Client: What surface does the binder cover on this target, a DUF669 domain-containing protein from Aerococcaceae?

Consultant: It covers a patch of strands and loops bordered by a helical stretch, with exposed aromatic side chains among polar and charged ones. All structures and binding effects here are computational predictions, with no experimental measurements behind them.

Client: Here is the target sequence: MQQVTANYDPKTNPSQAESIPPGEYDVVIEAVGHTVYESGYDAIAIKAKIVGGDHADRIELININVDPGNETYTKWPNLLNNAIRSMTQFIYATGLQLTDDDWEDQLTLGQAVGEALGKQCVLRITDTTSKKSGKTYRNYEFLAYDDMPAF

And here is the starting design, a helical minibinder of 67 residues: QPPPLSWAEVIAAFREFIDTDFDDKDEPIEKLEELIDLLENNPDADSGEAKFLKQILSQIEDDVENQ

The two are predicted to dock like this:
């Protein structure tokens, strides 16, 4: 990873390390909702903005799809369970109260979780390194403050 | 250095991976690594969709390695 210093000058064009390092961050939900990407794949997209520390104002984007009809889940059904757990963490961490009807489909769920806009929670970012590839993959957890020790 | 694939070509490769029936449990790992490289080397690598597709591939790799 190449460094960006306080003397950063775009004309020298150093390679920039763009990833927010793994760790636990206080975040505010800057945007959240259902999005359909150009490919036709859809997700509930969450923009979490860090509110303090060395990475303040940086934004992490988290995509969650909980549609059981998603073709990926046909082949790897554990991924659906992980997605539901992540969405449930997000709902709890942002203090939302949803009903079973809110889970009817991705559009309805995305509208319901729009109430998370402006809420604060902890975002835990972890990186997992594949044993076969050596590549690093990012994972997210949303945590409520009452699940955390005092700061 | 060959030019990166267009975004449409990257999406087509991703859909082909999802549609492929693999005989060997380790074969998906090689293919998904190729896709991650395609996503990371594309000019749109920082887009929301690129991050979403990469997240999907990483979850698949984790699932394959832990089953």
């Amino acid at each position: 990873m190449q460094q960006v210093t306080a003397n950063y000058d775009p004309k020298t064009n150093p390679s920039q390390a763009e990833s927010i390092p793994p760790g636990e961050y206080d975040v505010v939900i800057e945007a959240v909702g259902h999005t359909v990407y150009e490919s036709g794949y859809d997700a509930i997209a969450i923009k979490a903005k860090i509110v303090g520390g060395d990475h303040a104002d940086r934004i992490e984007l988290i995509n969650i799809n909980v549609d059981p009809g998603n073709e990926t889940y046909t082949k790897w059904p554990n991924l659906l369970n992980n997605a539901i757990r992540s969405m449930t963490q997000f709902i709890y961490a942002t203090g939302l109260q949803l009903t079973d009807d809110d889970w009817e489909d991705q559009l309805t769920l995305g509208q319901a979780v729009g109430e998370a806009l402006g809420k604060q929670c902890v975002l835990r970012i972890t990186d997992t390194t594949s044993k076969k590839s050596g590549k690093t993959y990012r994972n997210y957890e949303f945590l409520a403050y009452d699940d955390m020790p005092a700061f | 250095q060959p030019p990166p694939l267009s975004w449409a070509e990257v999406i087509a490769a991703f859909r082909e991976f999802i549609d492929t029936d693999f005989d060997d449990k380790d074969e998906p790992i090689e293919k998904l690594e190729e896709l991650i490289d395609l996503l990371e080397n594309n000019p749109d690598a920082d887009s929301g969709e690129a991050k979403f597709l990469k997240q999907i591939l990483s979850q698949i790799e984790d699932d394959v390695e832990n089953q």

Each round mutates the baseline, the best design so far. What happens with I11Y/E49D?

Consultant: The pair is predicted to weaken binding. In the binder's first helix, Y11 rests against target S39 much as isoleucine does. In the third helix, E49 hydrogen bonds to the side chain and backbone of S39, whereas the shorter aspartate bonds to the backbone of target E38 instead. Binder R15 also loses its bond to S39. Reduced reach may be the problem, though the mutations are not separated here.

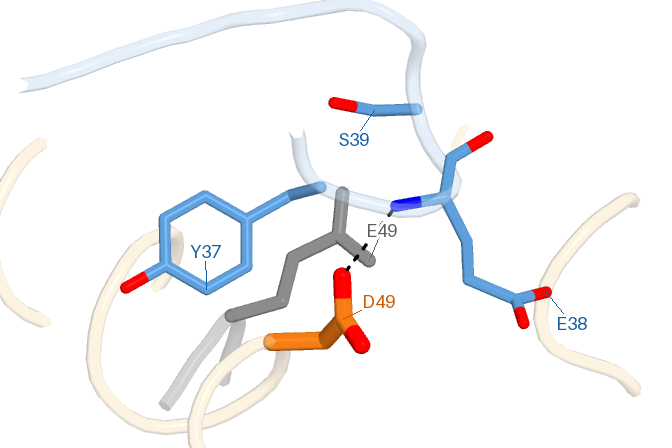
E49D is shown with target Y37, E38 and S39, with the old side chain gray, the new one orange and target residues blue. Here and below, any dashes link polar atoms that lie close in one sampled model; only those that persist from model to model count as bonds in the text.

Client: What about S58W/I60N, both in the third helix?

Consultant: Predicted binding weakens sharply. In the baseline, binder S58 lies against target Y137, and I60 against target T72 and W76. The variant cannot be placed reliably on the target, so there are no new contacts to interpret. Crowding by tryptophan and loss of a hydrophobic side chain are both possible causes.

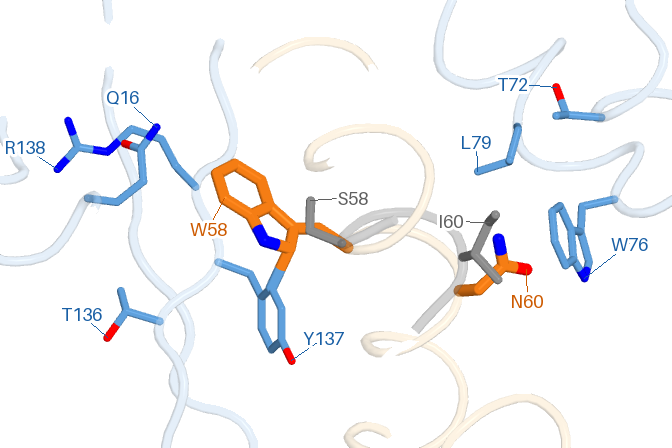
I60N and S58W are shown with target residues including T72, W76, L79 and Y137.

Client: And D63Y, near the end of that helix?

Consultant: Predicted binding stays about the same. Binder D63 hydrogen bonds to target N78 and touches L79. Tyrosine spreads across target W76, N78 and L79 but gives up the hydrogen bond, so gain and loss may cancel. The baseline keeps aspartate.

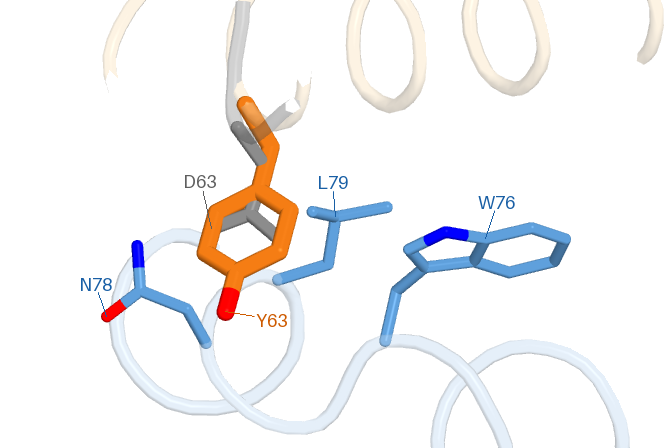
D63Y is shown with target W76, N78 and L79.

Client: Next door, what does V64E do?

Consultant: It makes no appreciable difference to predicted binding. Binder V64 only grazes target W76, while glutamate hydrogen bonds to it. An exposed bond competes with water and may be worth little. Binder E49 also comes close to the like-charged target E38. The mutation is not kept.

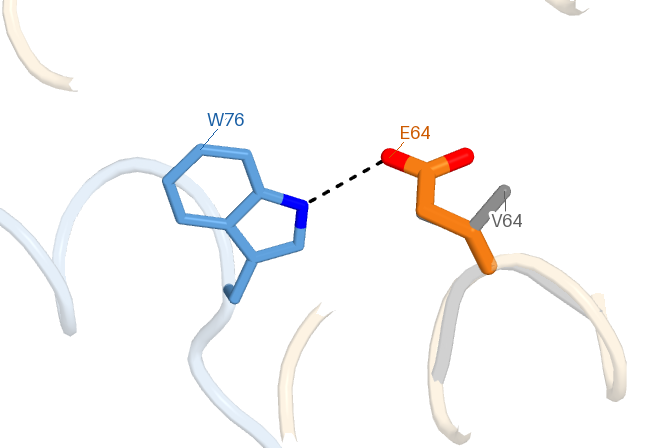
V64E is shown with target W76.

Client: How about E65Q/Q67P at the binder's tail?

Consultant: Binding is predicted to be essentially unchanged. Q65 preserves the glutamate's hydrogen bond to target S130, suggesting that this bond needs no charge. Q67 only brushes target N78, and proline makes no lasting contact. Neither mutation is carried forward.

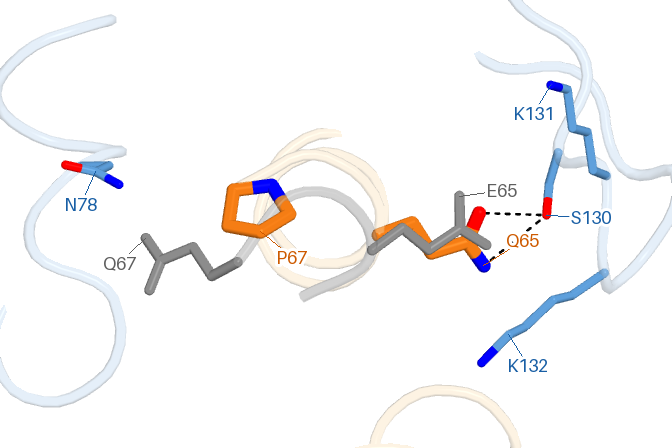
E65Q and Q67P are shown with target N78, S130, K131 and K132.

Client: What comes of D19R/I56T?

Consultant: Together they are predicted to strengthen binding, and both enter the baseline. D19, in the binder's first helix, puts a negative charge near target E71, and arginine turns that repulsion into a salt bridge. T56, in the third helix, stays as marginal to target T72 and L79 as isoleucine. Binder Q55 also gains hydrogen bonds to target L61 and N63. The charge reversal is an appealing explanation, but it is not tested alone.

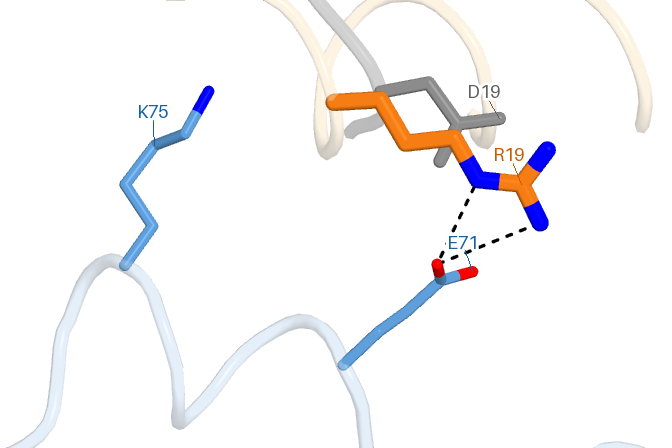
D19R is shown with target E71 and K75.

Client: What does D63Y do on this baseline?

Consultant: Here it is predicted to strengthen binding, so it is kept. Tyrosine again covers target W76, N78 and L79, but now also retains the hydrogen bond to N78 that aspartate makes. Binder F22 settles against target K75 too. Adding ring contact without sacrificing the bond may explain the difference from the earlier round: a mutation's value can depend on the rest of the design.

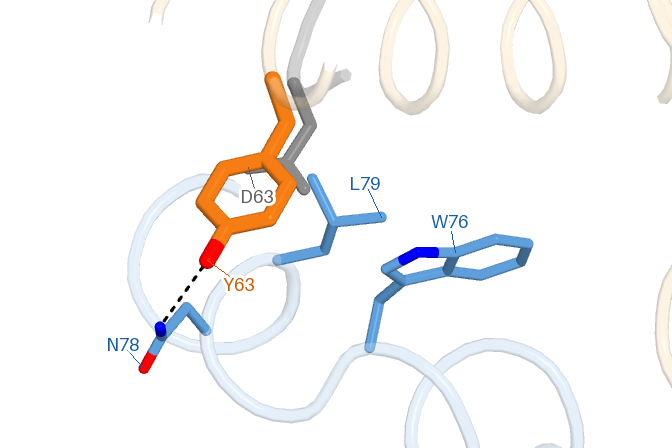
D63Y is shown in the updated design with target W76, N78 and L79.

Client: Then I18T/D62F?

Consultant: That combination is predicted to weaken binding. I18, in the binder's first helix, nestles against target E71 and T72. Threonine trades this packing for a hydrogen bond to E71, while the backbone bond to target K75 survives. In the third helix, F62 touches target T128 and Y137 but cannot reproduce the aspartate's hydrogen bond to Y137. Either exchange could be costly.

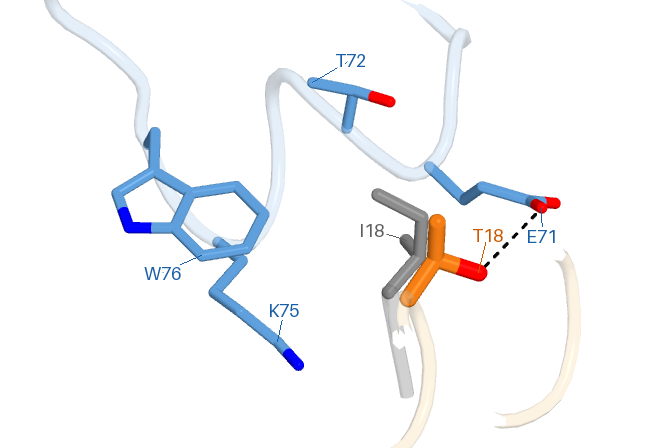
I18T is shown with target E71, T72, K75 and W76.

Client: How does R15Q/I60Q fare?

Consultant: Weaker binding is predicted. Binder R15 hydrogen bonds to target Y41 and the S39 backbone, whereas glutamine merely leans on Y41. Binder I60 fits against target T72, W76 and L79, and glutamine there holds on to W76 alone. A polar amide probably suits that largely hydrophobic patch poorly, although the lost arginine bonds may matter as well.

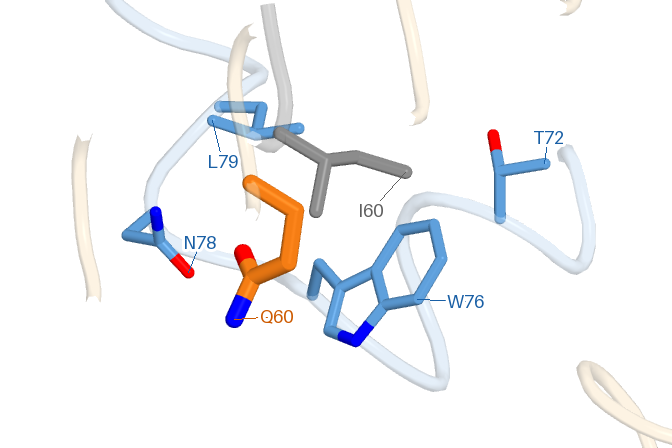
I60Q is shown with target T72, W76, N78 and L79.

Client: And E49D by itself?

Consultant: It is predicted to weaken binding. Binder D49 still touches target Y37, but the glutamate's hydrogen bonds to the side chain and backbone of target S39 disappear. The charge is the same, so the extra methylene of glutamate probably matters, placing the carboxylate within comfortable reach of this loop.

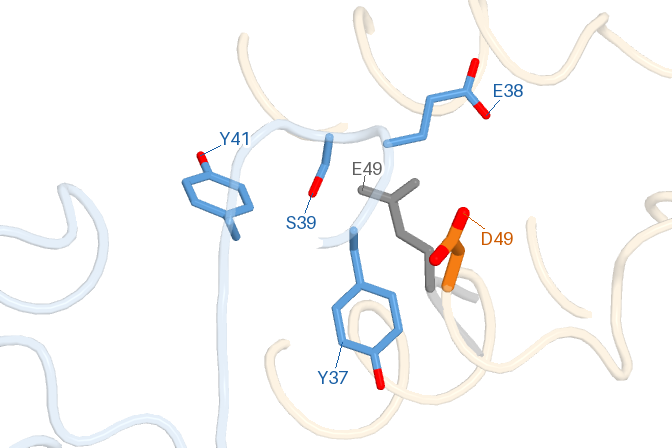
E49D is shown with target Y37, E38, S39 and Y41.

Client: What about Q55W, in the middle of the third helix?

Consultant: The prediction is much weaker binding. Binder Q55 hydrogen bonds to the backbones of target L61 and N63 and to the N63 side chain, while resting on Y140. Tryptophan exchanges all this for a bond to the backbone of target R138, and binder K51 loses contact with L61. A glutamine amide both donates and accepts hydrogen bonds, which seems to suit these strands far better than a bulky indole that can only donate.

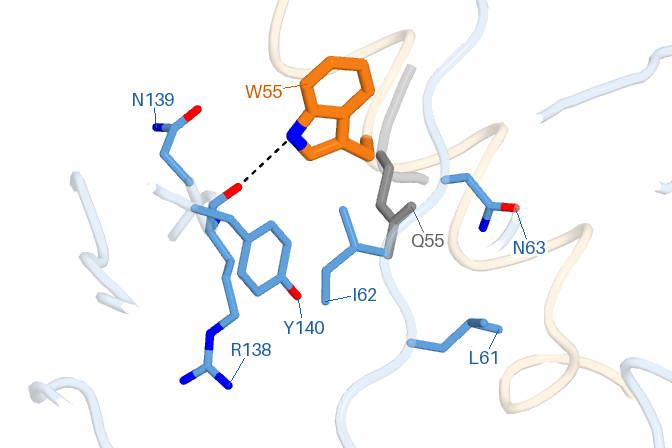
Q55W is shown with target L61, N63, R138 and Y140.

Client: What happens with F14L/F52V?

Consultant: Binding is predicted to weaken greatly. F14, in the binder's first helix, contacts target Y41, and leucine no longer does. F52, in the third helix, spans target Y37, Y41, A43, N63 and N65, but valine misses A43 and N65. Binder R15 also loses its bonds to S39 and Y41. The rings probably fill the space around these tyrosines better than smaller aliphatic groups, though their separate shares are unknown.

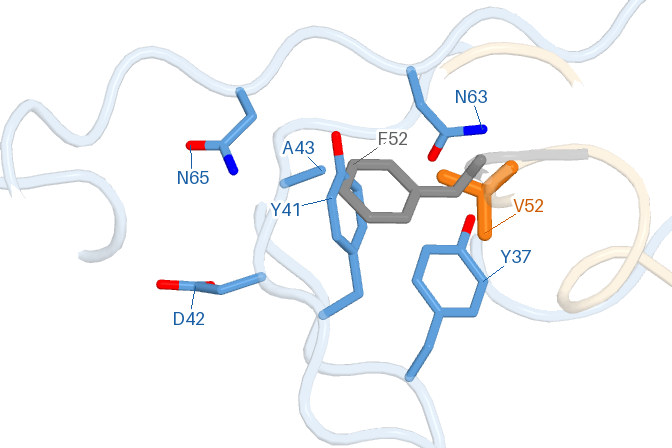
F52V is shown with target Y37, Y41, A43, N63 and N65.

Client: And S58N?

Consultant: This one is predicted to strengthen binding and joins the baseline. Binder N58 keeps the serine's contact with target Y137 and adds a hydrogen bond to the R138 backbone. Binder E65 also gains a bond to the backbone of target K131. Asparagine appears long enough to reach the strand while remaining compact enough to fit.

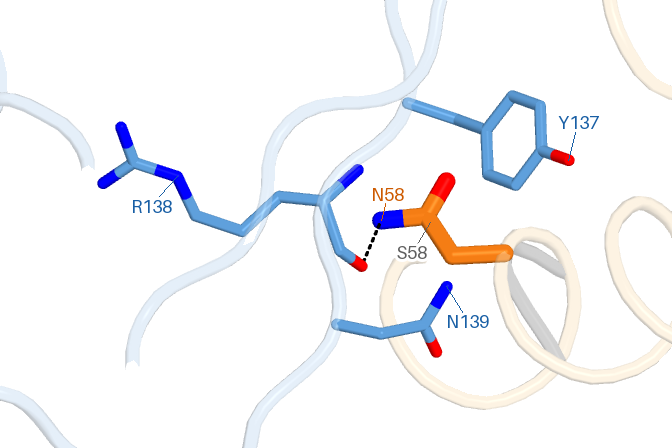
S58N is shown with target Y137, R138 and N139.

Client: What does F52A/Q59M give?

Consultant: It gives weaker predicted binding. Like valine, binder A52 loses target A43 and N65, and the contacts of binder F14 and R15 with target Y41 vanish as well. M59 reaches target Y73 and L79, where glutamine makes only glancing contacts. That addition evidently falls short of offsetting the losses, which plausibly stem from the missing ring.

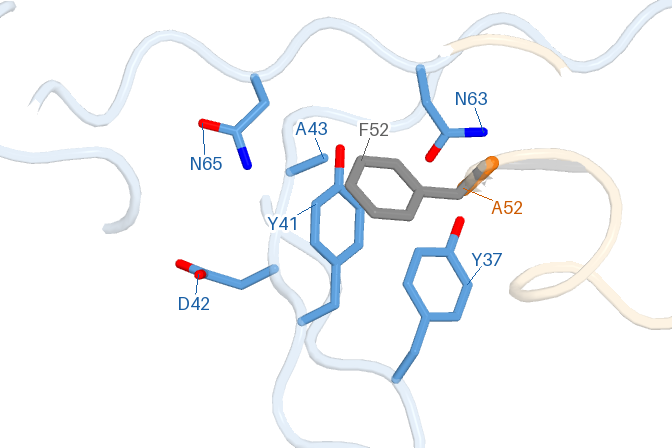
F52A is shown with target Y37, Y41, A43, N63 and N65.

Client: How about V10A/Q55N?

Consultant: A large weakening of binding is predicted. Position 10, in the binder's first helix, has no stable target contact with either residue. N55 keeps an amide but only skims target N63 and R138, losing the glutamine's hydrogen bonds. Binder N58 loses its bond to R138 too. Taken with Q55W, this suggests that position 55 needs both the amide and the length, although V10A could affect the binder's own packing.

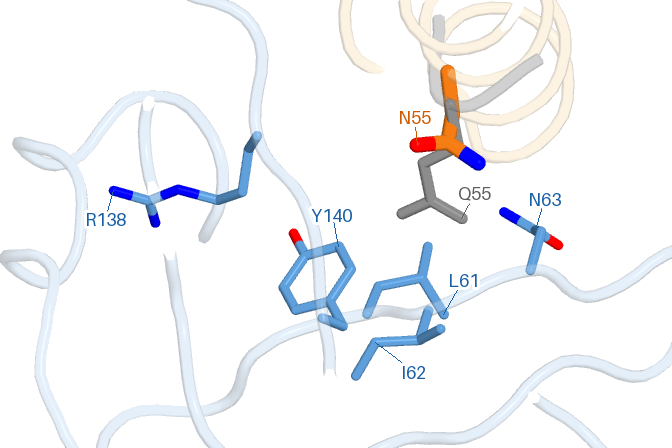
Q55N is shown with target L61, N63, R138 and Y140.

Client: What if E49D and F52A are combined?

Consultant: E49D/F52A is predicted to weaken binding. This time binder D49 does bond to target S39, but it also bonds to the E38 backbone and sits near that residue's negative charge. Aspartate can therefore reach S39, perhaps only in a less favorable arrangement. Binder A52 again loses target A43 and N65, while F14 and R15 lose Y41. Both mutations may contribute.

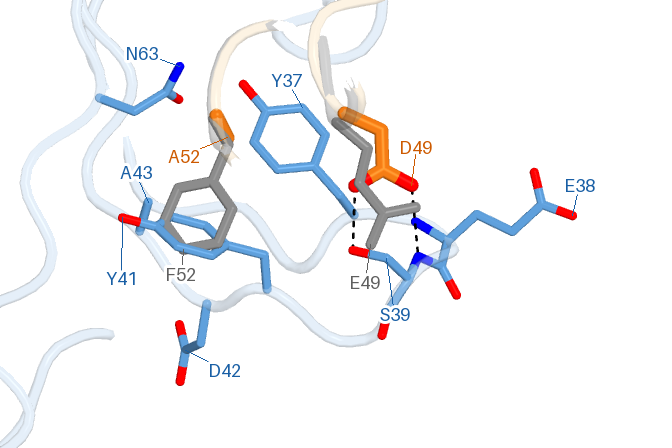
E49D and F52A are shown with target Y37, E38, S39, Y41, A43 and N63.

Client: What does I60A do?

Consultant: Alanine there is predicted to weaken binding. Like Q60, binder A60 keeps target W76 but loses T72 and L79. Binder T56 and V64 pick up contacts nearby, apparently without compensating. As a single mutation, this supports the inference that the patch needs a sizeable hydrophobic side chain.

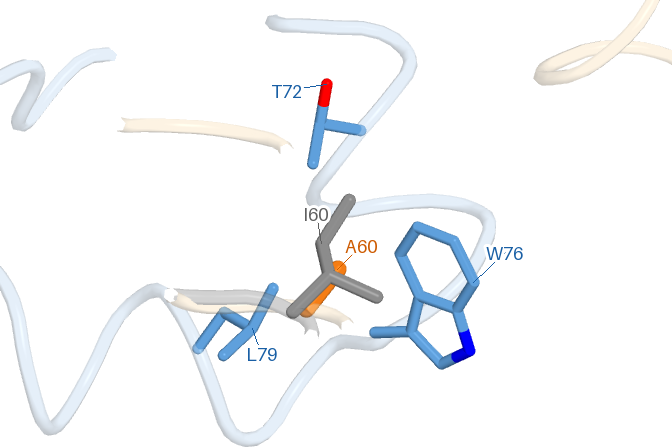
I60A is shown with target T72, W76 and L79.

Client: And Q59M on its own?

Consultant: Predicted binding is about level with the baseline. Binder Q59 has only slight contact with target N63, L79 and N139, while methionine lies against Y73 and L79. The contacts do not explain why this brings no gain, but the result points toward F52A as the liability in the earlier pair. Glutamine stays.

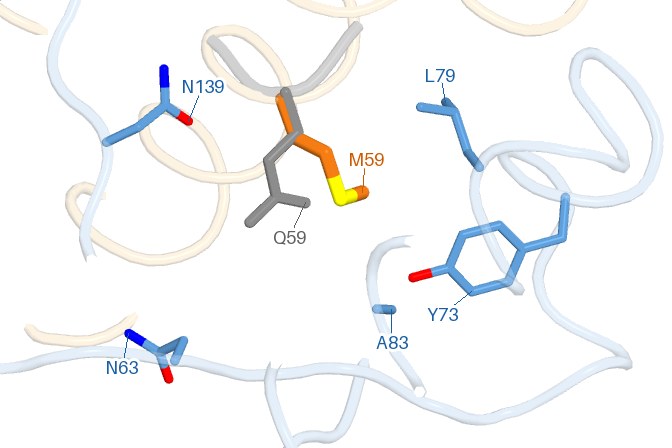
Q59M is shown with target N63, Y73, L79, A83 and N139.

Client: Which design comes out best overall?

Consultant: The one carrying D19R/I56T/S58N/D63Y. It is predicted to bind much more strongly than the start, and its interface is modelled with confidence.

Its sequence is: QPPPLSWAEVIAAFREFIRTDFDDKDEPIEKLEELIDLLENNPDADSGEAKFLKQTLNQIEDYVENQ

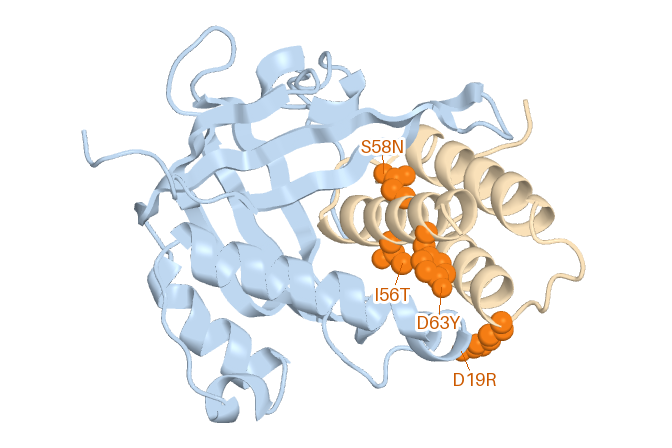
The whole final complex is shown with the target pale blue, the binder pale orange and side chains that differ from the start as orange spheres.

Client: So what does this target want from a binder?

Consultant: The predictions favor a third helix that combines hydrophobic packing with polar groups of the proper length. Binder F52 supplies a ring for the surface around target Y37 and Y41, with F14 alongside. I60 fills the patch at target T72, W76 and L79, and Y63 extends that coverage, helping when it also bonds to N78. Binder Q55 and N58 present amides to the target's strands, at L61 and N63 and at R138 respectively, while E49 reaches the S39 loop.

With less certainty, because the mutations come in pairs, they favor arginine at binder position 19 opposite target E71, and keeping R15, I18 and D62. Binder D26 and D37 form salt bridges with target K132 and K135, but are untested.

The predictions argue against shortening binder E49 or Q55, putting a bulky ring at 55, shrinking F52, or making I60 small or polar. Extra contacts from Q59M or V64E bring no predicted benefit, so the priority is to preserve the central packing and hydrogen bonds while adding to them.